# Fitting a helical minibinder to an acidic patch on TonB

An acidic protein surface poses an awkward problem: its carboxylates are comfortable in water, and a binder must compensate for any solvation it takes away. This site on the energy transducer TonB from Veillonella mixed aspartates with small hydroxyl side chains, accessible backbone and a tyrosine. The starting binder was a helical protein of 84 residues.

Target sequence: MMKKTILACITAFIIGIGTSHAAYEPPVAVYTPDIDYDVVEYYEGNVSGINVRFDIDEDGDVDNVEPLGSTGDGAVDAQIVDTVSTWQYEPARDSYGNPVETSKTVYIDLGT

Starting binder: SEVEEVIREIRKVARRLRRRLRGRPEDVAYMRYLVDKITEDLREGKGDDKTYRYIKKFRILARRFGVDDDELFRRLQRLLREFQ

A model of the two together, with the target as the first chain:
Amino acid sequence: MMKKTILACITAFIIGIGTSHAAYEPPVAVYTPDIDYDVVEYYEGNVSGINVRFDIDEDGDVDNVEPLGSTGDGAVDAQIVDTVSTWQYEPARDSYGNPVETSKTVYIDLGT
Amino acid sequence: SEVEEVIREIRKVARRLRRRLRGRPEDVAYMRYLVDKITEDLREGKGDDKTYRYIKKFRILARRFGVDDDELFRRLQRLLREFQ
């Protein structure tokens, strides 16, 4: 009777146990002031709001703020960009807990 | 040194801004974060894109509360160019 039993399962088992299982963690808002109330109050256009896309870097700092539309008022558009540019997040983290850059889009409501 | 003189001027603006931020603890914390980052970079002789962005953000906050200092920010830009 010639039977060779080869046990090769141990390596795959160890690899699965040794892997970090921390899920991707999305960025968390820490400091996200609203647009100045006076800007909203004196806005005379009819646009209800615009989406704004931005990057959140590995330190949680906001950069590359890009409005995805216009309010029809360049001064209001600039104020929206300036406001979002002051935002701060806890950065996103990969499955190993390392901070990583990500992008986010937020709707800025003008209350029209 | 010129770096320490500029840091002193930044702190003057920050004190004025802090008075305007009474009752706004989150804004104060953010201002302190920016000032600390700018100060650290200046003392290291660091003037990269992120340094310029911290200065821009600090100026945005200062303008929002009526505490802009055009002379300081021109001096900062000039100093950062010398780091390059």
């Amino acid at each position: 009777m010639m039977k060779k039993t080869i046990l090769a399962c141990i390596t795959a088992f160890i690899i699965g146990i040794g892997t970090s299982h921390a899920a991707y963690e999305p960025p968390v808002a820490v400091y996200t002031p609203d647009i100045d109330y006076d800007v909203v109050e004196y806005y005379e256009g009819n646009v209800s709001g615009i989406n704004v896309r931005f990057d959140i870097d590995e330190d949680g700092d906001v950069d590359n703020v890009e409005p995805l539309g216009s309010t029809g008022d360049g001064a209001v558009d600039a104020q929206i960009v300036d406001t979002v540019s002051t935002w701060q997040y806890e950065p996103a983290r990969d499955s190993y807990g390392n901070p990583v850059e990500t992008s986010k889009t937020v709707y800025i409501d003008l209350g029209t | 040194s010129e770096v320490e003189e500029v840091i002193r001027e930044i702190r003057k603006v920050a004190r004025r801004l802090r008075r305007r931020l009474r009752g706004r603890p989150e804004d104060v914390a953010y201002m302190r974060y920016l000032v600390d980052k700018i100060t650290e970079d200046l003392r290291e002789g660091k003037g990269d894109d992120k340094t310029y962005r911290y200065i821009k953000k600090f100026r945005i906050l200062a303008r929002r509360f009526g505490v802009d200092d055009d002379e300081l920010f021109r001096r900062l830009q000039r100093l950062l160019r010398e780091f390059q």

In the starting model, binder helix 2 lay against target Y31, D61, T86 and Q88, while helix 3 ran from target D57, D59, D61 and D63 to the helix carrying D82, S85 and T86. Each step was compared with the baseline, the best design up to that point. All structures and effects on binding were computed, not measured.

## Step 1: K50L

Versus the baseline, the K50L variant was predicted to be the weaker binder. Binder K50, on helix 3, had formed salt bridges with target D57, D59 and D61. The variant could not be placed reliably, but leucine presumably left that acidic cluster without a countercharge. Lysine stayed.

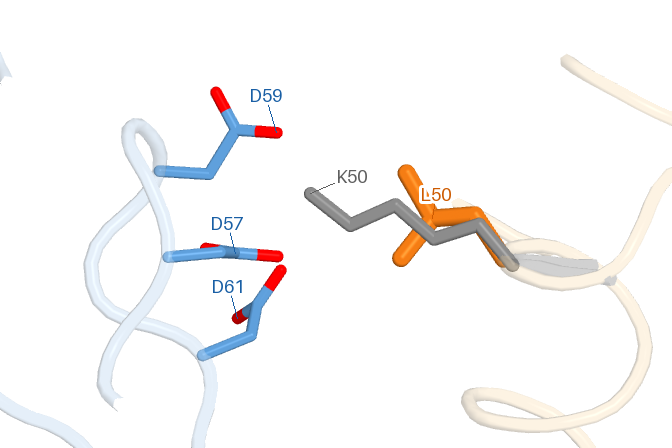
K50L laid onto the earlier pose, with the old side chain gray, the new one orange, and target D57, D59 and D61 blue. Dashes in these pictures mark polar contacts in a single prediction; the description keeps to bonds found in a majority of the models.

## Step 2: E26D

Computed affinity increased following E26D, which entered the baseline. This helix 2 position rested against target Y31 both before and after. Aspartate keeps the charge with one less methylene, so it may have fitted beside the ring more easily, although no new contact accounted for the gain.

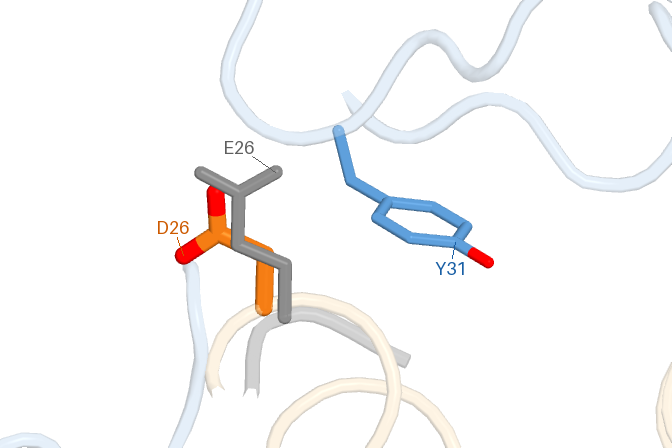
E26D beside target Y31.

## Step 3: Y30L

Upon Y30L, the complex was predicted to form far less readily, and the replacement was dropped. Binder Y30, on helix 2, had lain against target Y31, T86 and Q88 and hydrogen-bonded to the T86 backbone. Leucine, which gave no dependable binding geometry, has neither the flat ring nor the hydroxyl, and either loss could have mattered.

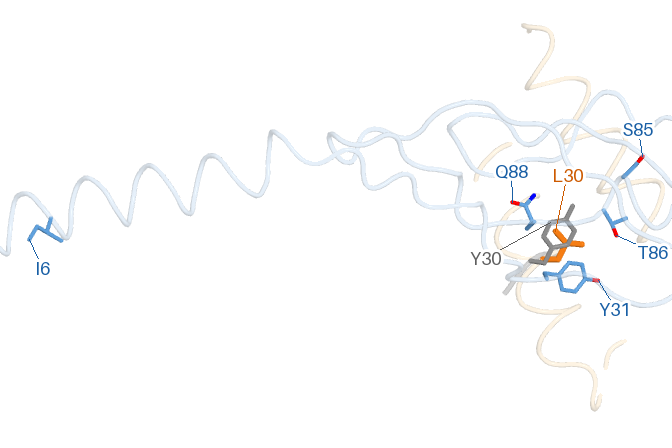
Y30L among target I6, Y31, S85, T86 and Q88.

## Step 4: K57L

Introduced into this binder, K57L was a large setback for modelled binding. From helix 3, K57 had hydrogen-bonded to the backbone of target V62 and S85. A lysine ammonium group suits exposed carbonyl oxygens, whereas leucine has nothing to donate. That was the likely cause, though the variant's placement was uncertain. K57 was retained.

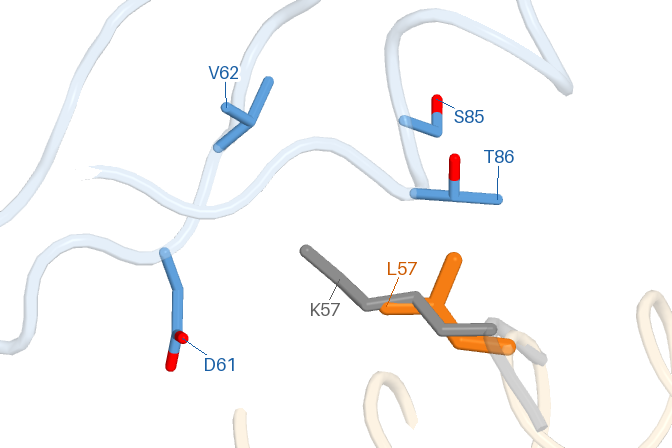
K57L near target D61, V62, S85 and T86.

## Step 5: K50R/R53I

The K50R/R53I variant, set against the baseline, was a far weaker binder in the prediction and was discarded. On helix 3, K50 had paired with target D57, D59 and D61, and R53 with target D63. Isoleucine removed a positive charge, while arginine kept one in a different shape. With no trustworthy pose and both replacements made together, the blame could not be divided.

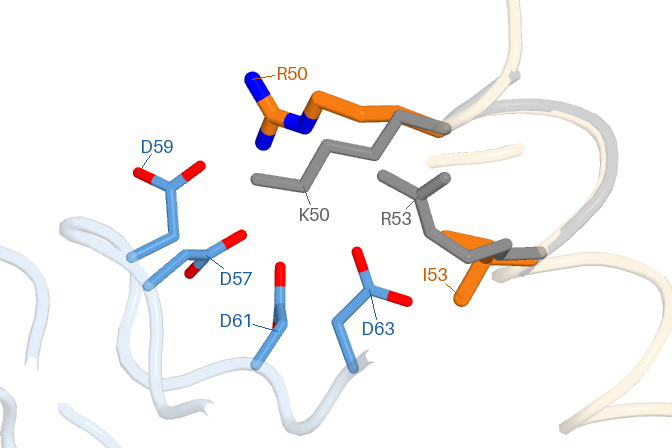
K50R/R53I laid onto the earlier pose, with target D57, D59, D61 and D63.

## Step 6: Y30V

With Y30V, the binder's predicted hold on the target became much looser, so tyrosine remained. No convincing pose emerged. Valine was probably too short to cover target Y31, T86 and Q88 as the ring had, and its side chain could not supply the hydrogen bond to the backbone.

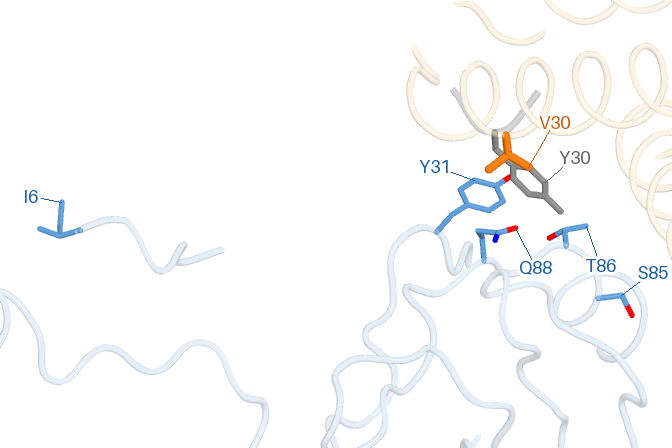
Y30V with target I6, Y31, S85, T86 and Q88.

## Step 7: K46R/T51A

Compared with the baseline, K46R/T51A was predicted to be much the stronger binder, and both replacements were carried forward. Neither binder position 46, in a loop, nor 51, on helix 3, touched the target consistently before or after, so contacts did not explain the result. Alanine favors helices more than threonine does and might have steadied the segment bearing K50, but neither replacement was tested alone.

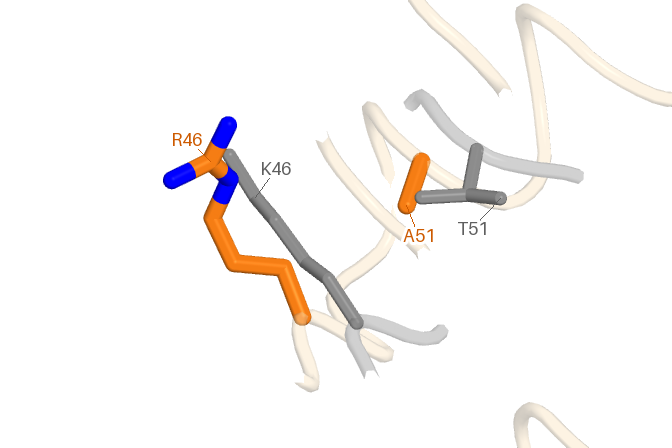
K46R/T51A, with no target residue close enough to draw.

## Step 8: D26A/Y30I

Predicted affinity fell sharply following D26A/Y30I, and the baseline stood. On helix 2, A26 only grazed target Y31, where D26 had packed against it. I30 still met target Y31 and Q88 but lost both the packing and the backbone hydrogen bond at T86. That loss was a plausible cause, although a contribution from A26 could not be excluded.

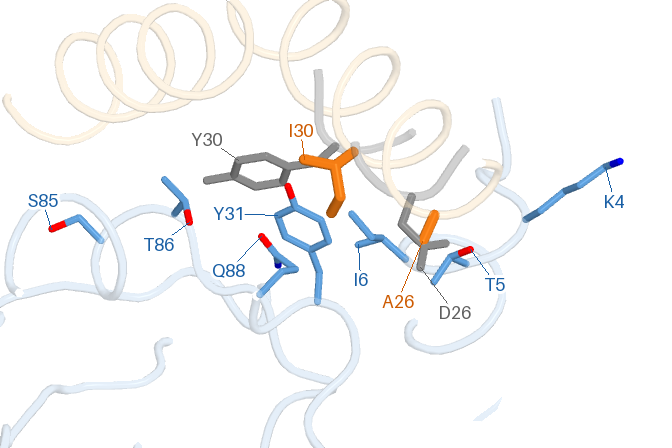
D26A/Y30I near target residues including Y31, T86 and Q88.

## Step 9: D26H/Y30R

Upon D26H/Y30R, the complex was expected to form much less readily, and the pair was rejected. Both original helix 2 residues had leaned on target Y31, and the variant had no reliable pose. Although the target was acidic, binder position 30 faced uncharged Y31, T86 and Q88, where arginine may have been a poor substitute for a ring. The histidine's share was unresolved.

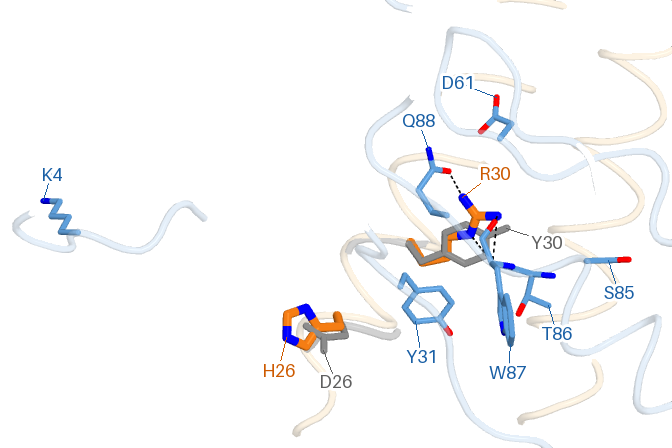
D26H/Y30R near target residues including Y31, D61, T86, W87 and Q88.

## Step 10: D26A/I55V

D26A/I55V was a roughly neutral change for computed binding and was not adopted. Binder A26 kept the packing against target Y31, while position 55 on helix 3 made no lasting target contact with either side chain. This suggested that the carboxylate at 26 was dispensable, unless the two replacements had offsetting effects.

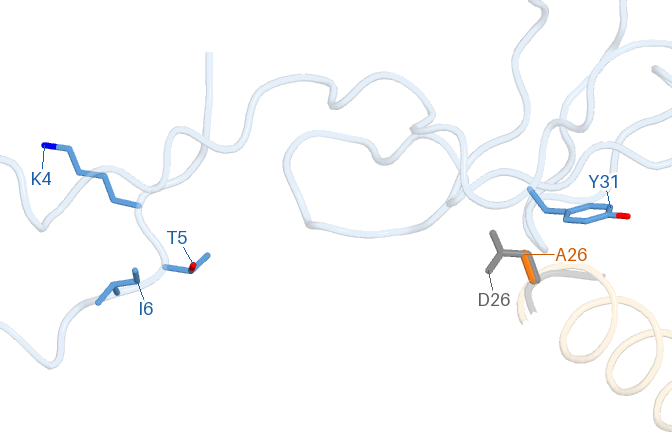
D26A with target K4, T5, I6 and Y31.

## Step 11: D26E

Set against the baseline, the D26E variant was modelled as a weaker binder, so aspartate stayed. Either residue packed against target Y31. This reversal agreed with step 2 in a new background and, since the charge was unchanged, pointed to glutamate's extra length or flexibility as the liability.

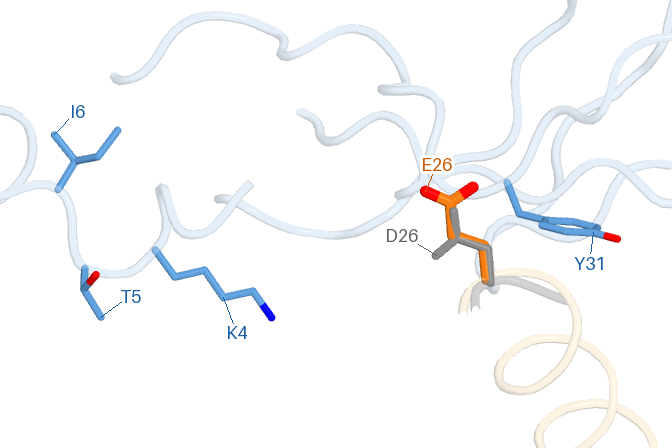
D26E with target K4, T5, I6 and Y31.

## Step 12: Y30N

Y30N greatly loosened the predicted hold on the target and was not kept. Binder N30 still touched target Y31 but no longer reached T86 or Q88, and added packing between binder K50 and target D61 did not compensate. Asparagine can donate hydrogen bonds, but it was apparently too short to make the one to the T86 backbone.

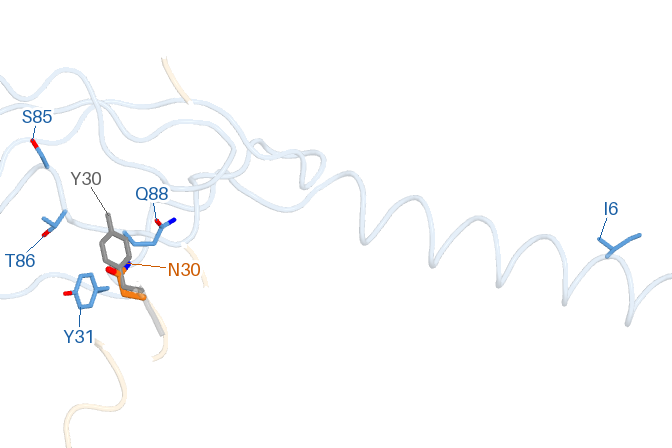
Y30N among target I6, Y31, S85, T86 and Q88.

## Step 13: Y30M

Versus the baseline, Y30M was expected to be the weaker binder, and it was set aside. Methionine preserved packing with target Y31 and Q88 but gave up the interactions with T86. The penalty was milder than for the other replacements here, perhaps because a long, pliable side chain filled more of the ring's space.

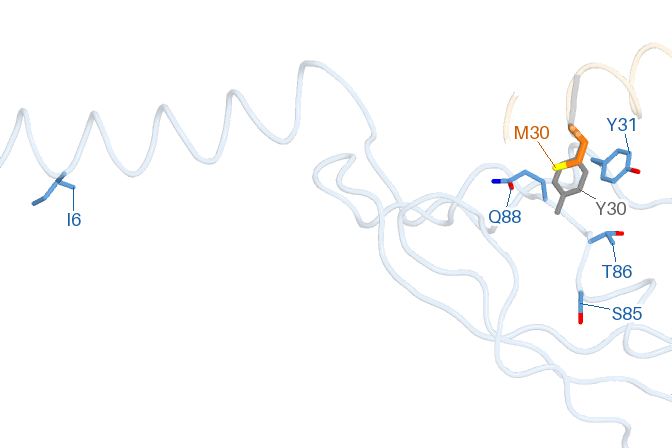
Y30M with target I6, Y31, S85, T86 and Q88.

## Step 14: Y30L

Computed affinity dropped steeply following Y30L, now tried in the baseline containing K46R/T51A. As in step 3, the variant had no credible pose. The gains elsewhere evidently had not freed the binder from its reliance on tyrosine against target Y31, T86 and Q88, and Y30 stayed.

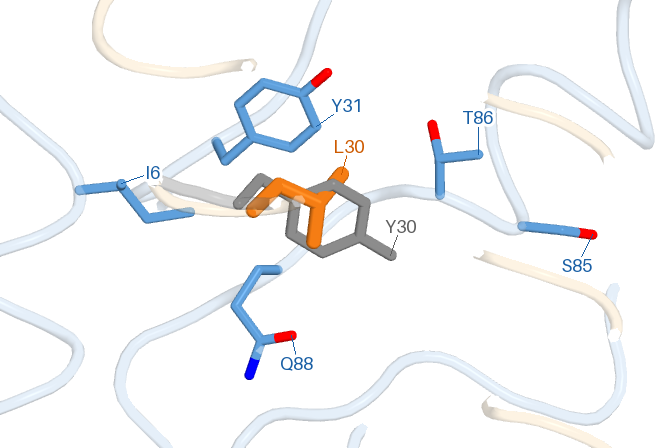
Y30L laid onto the earlier pose, with target I6, Y31, S85, T86 and Q88.

## Step 15: L61V

Upon L61V, the complex was predicted to form more readily, and valine joined the baseline. On helix 3, L61 had brushed target Y31, whereas V61 lightly touched target T86. The smaller side chain may have let neighboring residues settle better, but such faint contacts offered little evidence.

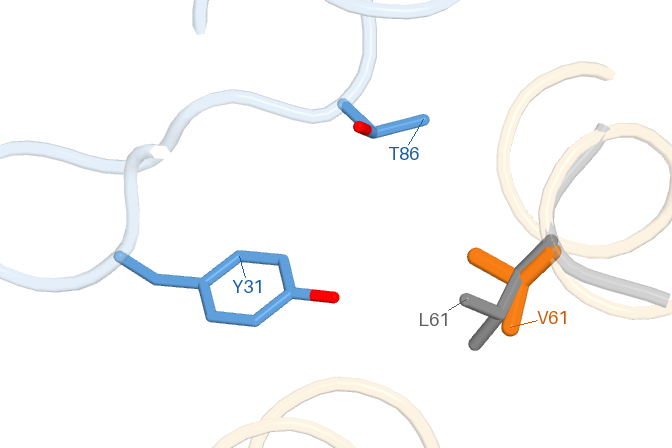
L61V near target Y31 and T86.

## Step 16: E82A

E82A was an essentially neutral change for predicted binding, and the baseline kept glutamate. This helix 4 position had no persistent contact with the target in either form. Removing a negative charge might seem helpful against an acidic partner, but away from the interface it brought no evident benefit.

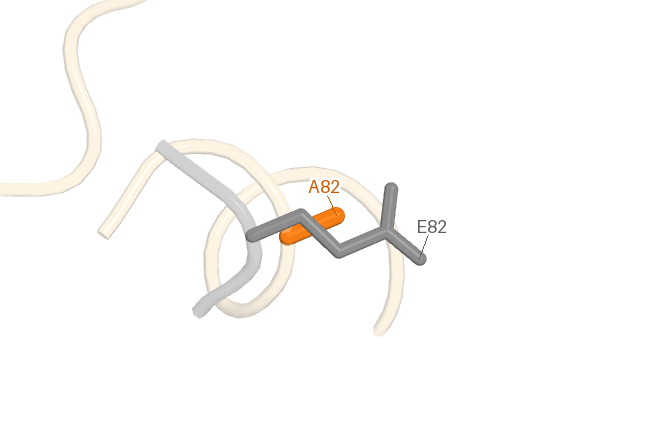
E82A, with no target residue near enough to show.

## Step 17: L21M/F73I

The L21M/F73I variant was a stronger binder than the baseline in the prediction, and both replacements were kept. Binder positions 21, on helix 1, and 73, on helix 4, made no sustained target contact before or after. Altered packing within the binder was a possible explanation, but neither replacement could be credited alone.

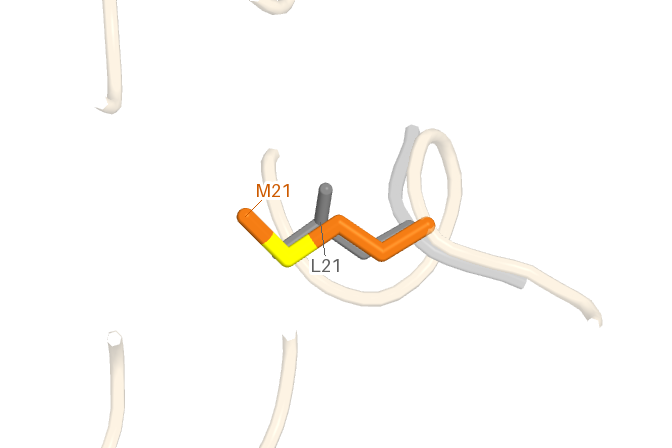
L21M, with no target residue close enough to draw.

## Step 18: D27A

With D27A, the modelled hold on the target was looser, so aspartate was retained. Alanine on helix 2 still packed against target Y31 but lost the hydrogen bond to it. Binder R64 also gave up its hydrogen bonds to target Y31 and T86 and its packing on T86, bonding instead to the backbone of target D34. D27 may therefore have helped organize a polar network around the target tyrosine.

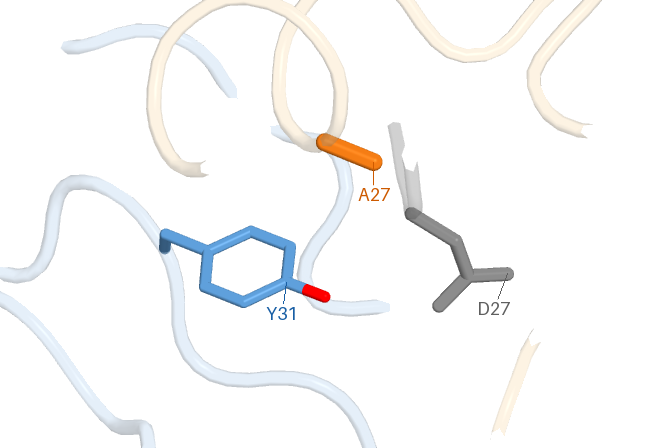
D27A beside target Y31.

## The resulting design

The best design carried L21M/E26D/K46R/T51A/L61V/F73I. It was predicted to bind far better than the start, and its interface was modelled with confidence.

Final binder: SEVEEVIREIRKVARRLRRRMRGRPDDVAYMRYLVDKITEDLREGRGDDKAYRYIKKFRIVARRFGVDDDELIRRLQRLLREFQ

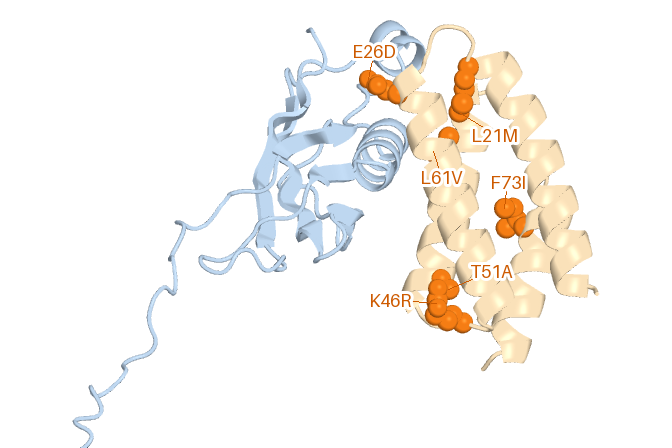
The whole final complex, with the target pale blue, the binder pale orange and side chains that differ from the start as orange spheres.

## What this target wants from a binder

The predictions favored positive side chains along binder helix 3: K50 facing target D57, D59 and D61, and K57 donating hydrogen bonds to the backbone of target V62 and S85. Leucine was disfavored at both. Binder R53 paired with target D63, though it was only replaced together with K50. Binder Y33 and Y54 hydrogen-bonded to target D61, I60 lay against target D82 and T86, and R64 engaged target Y31 and T86, but these positions were never varied.

On binder helix 2, the predictions favored tyrosine at 30, which combined broad packing with a hydrogen bond to the target T86 backbone. Every variant lacking it fared worse, whether the substitute was aliphatic, polar or charged. Beside target Y31, they preferred a hydrogen-bonding aspartate to alanine at binder position 27, and the shorter aspartate to glutamate at 26.

The predicted gains came from smaller side chains at binder positions 26 and 61, and from the pairs K46R/T51A and L21M/F73I outside the contact surface. Overall, the models favored refining the surroundings of the salt bridges and hydrogen bonds, and disfavored trading those interactions for hydrophobic side chains.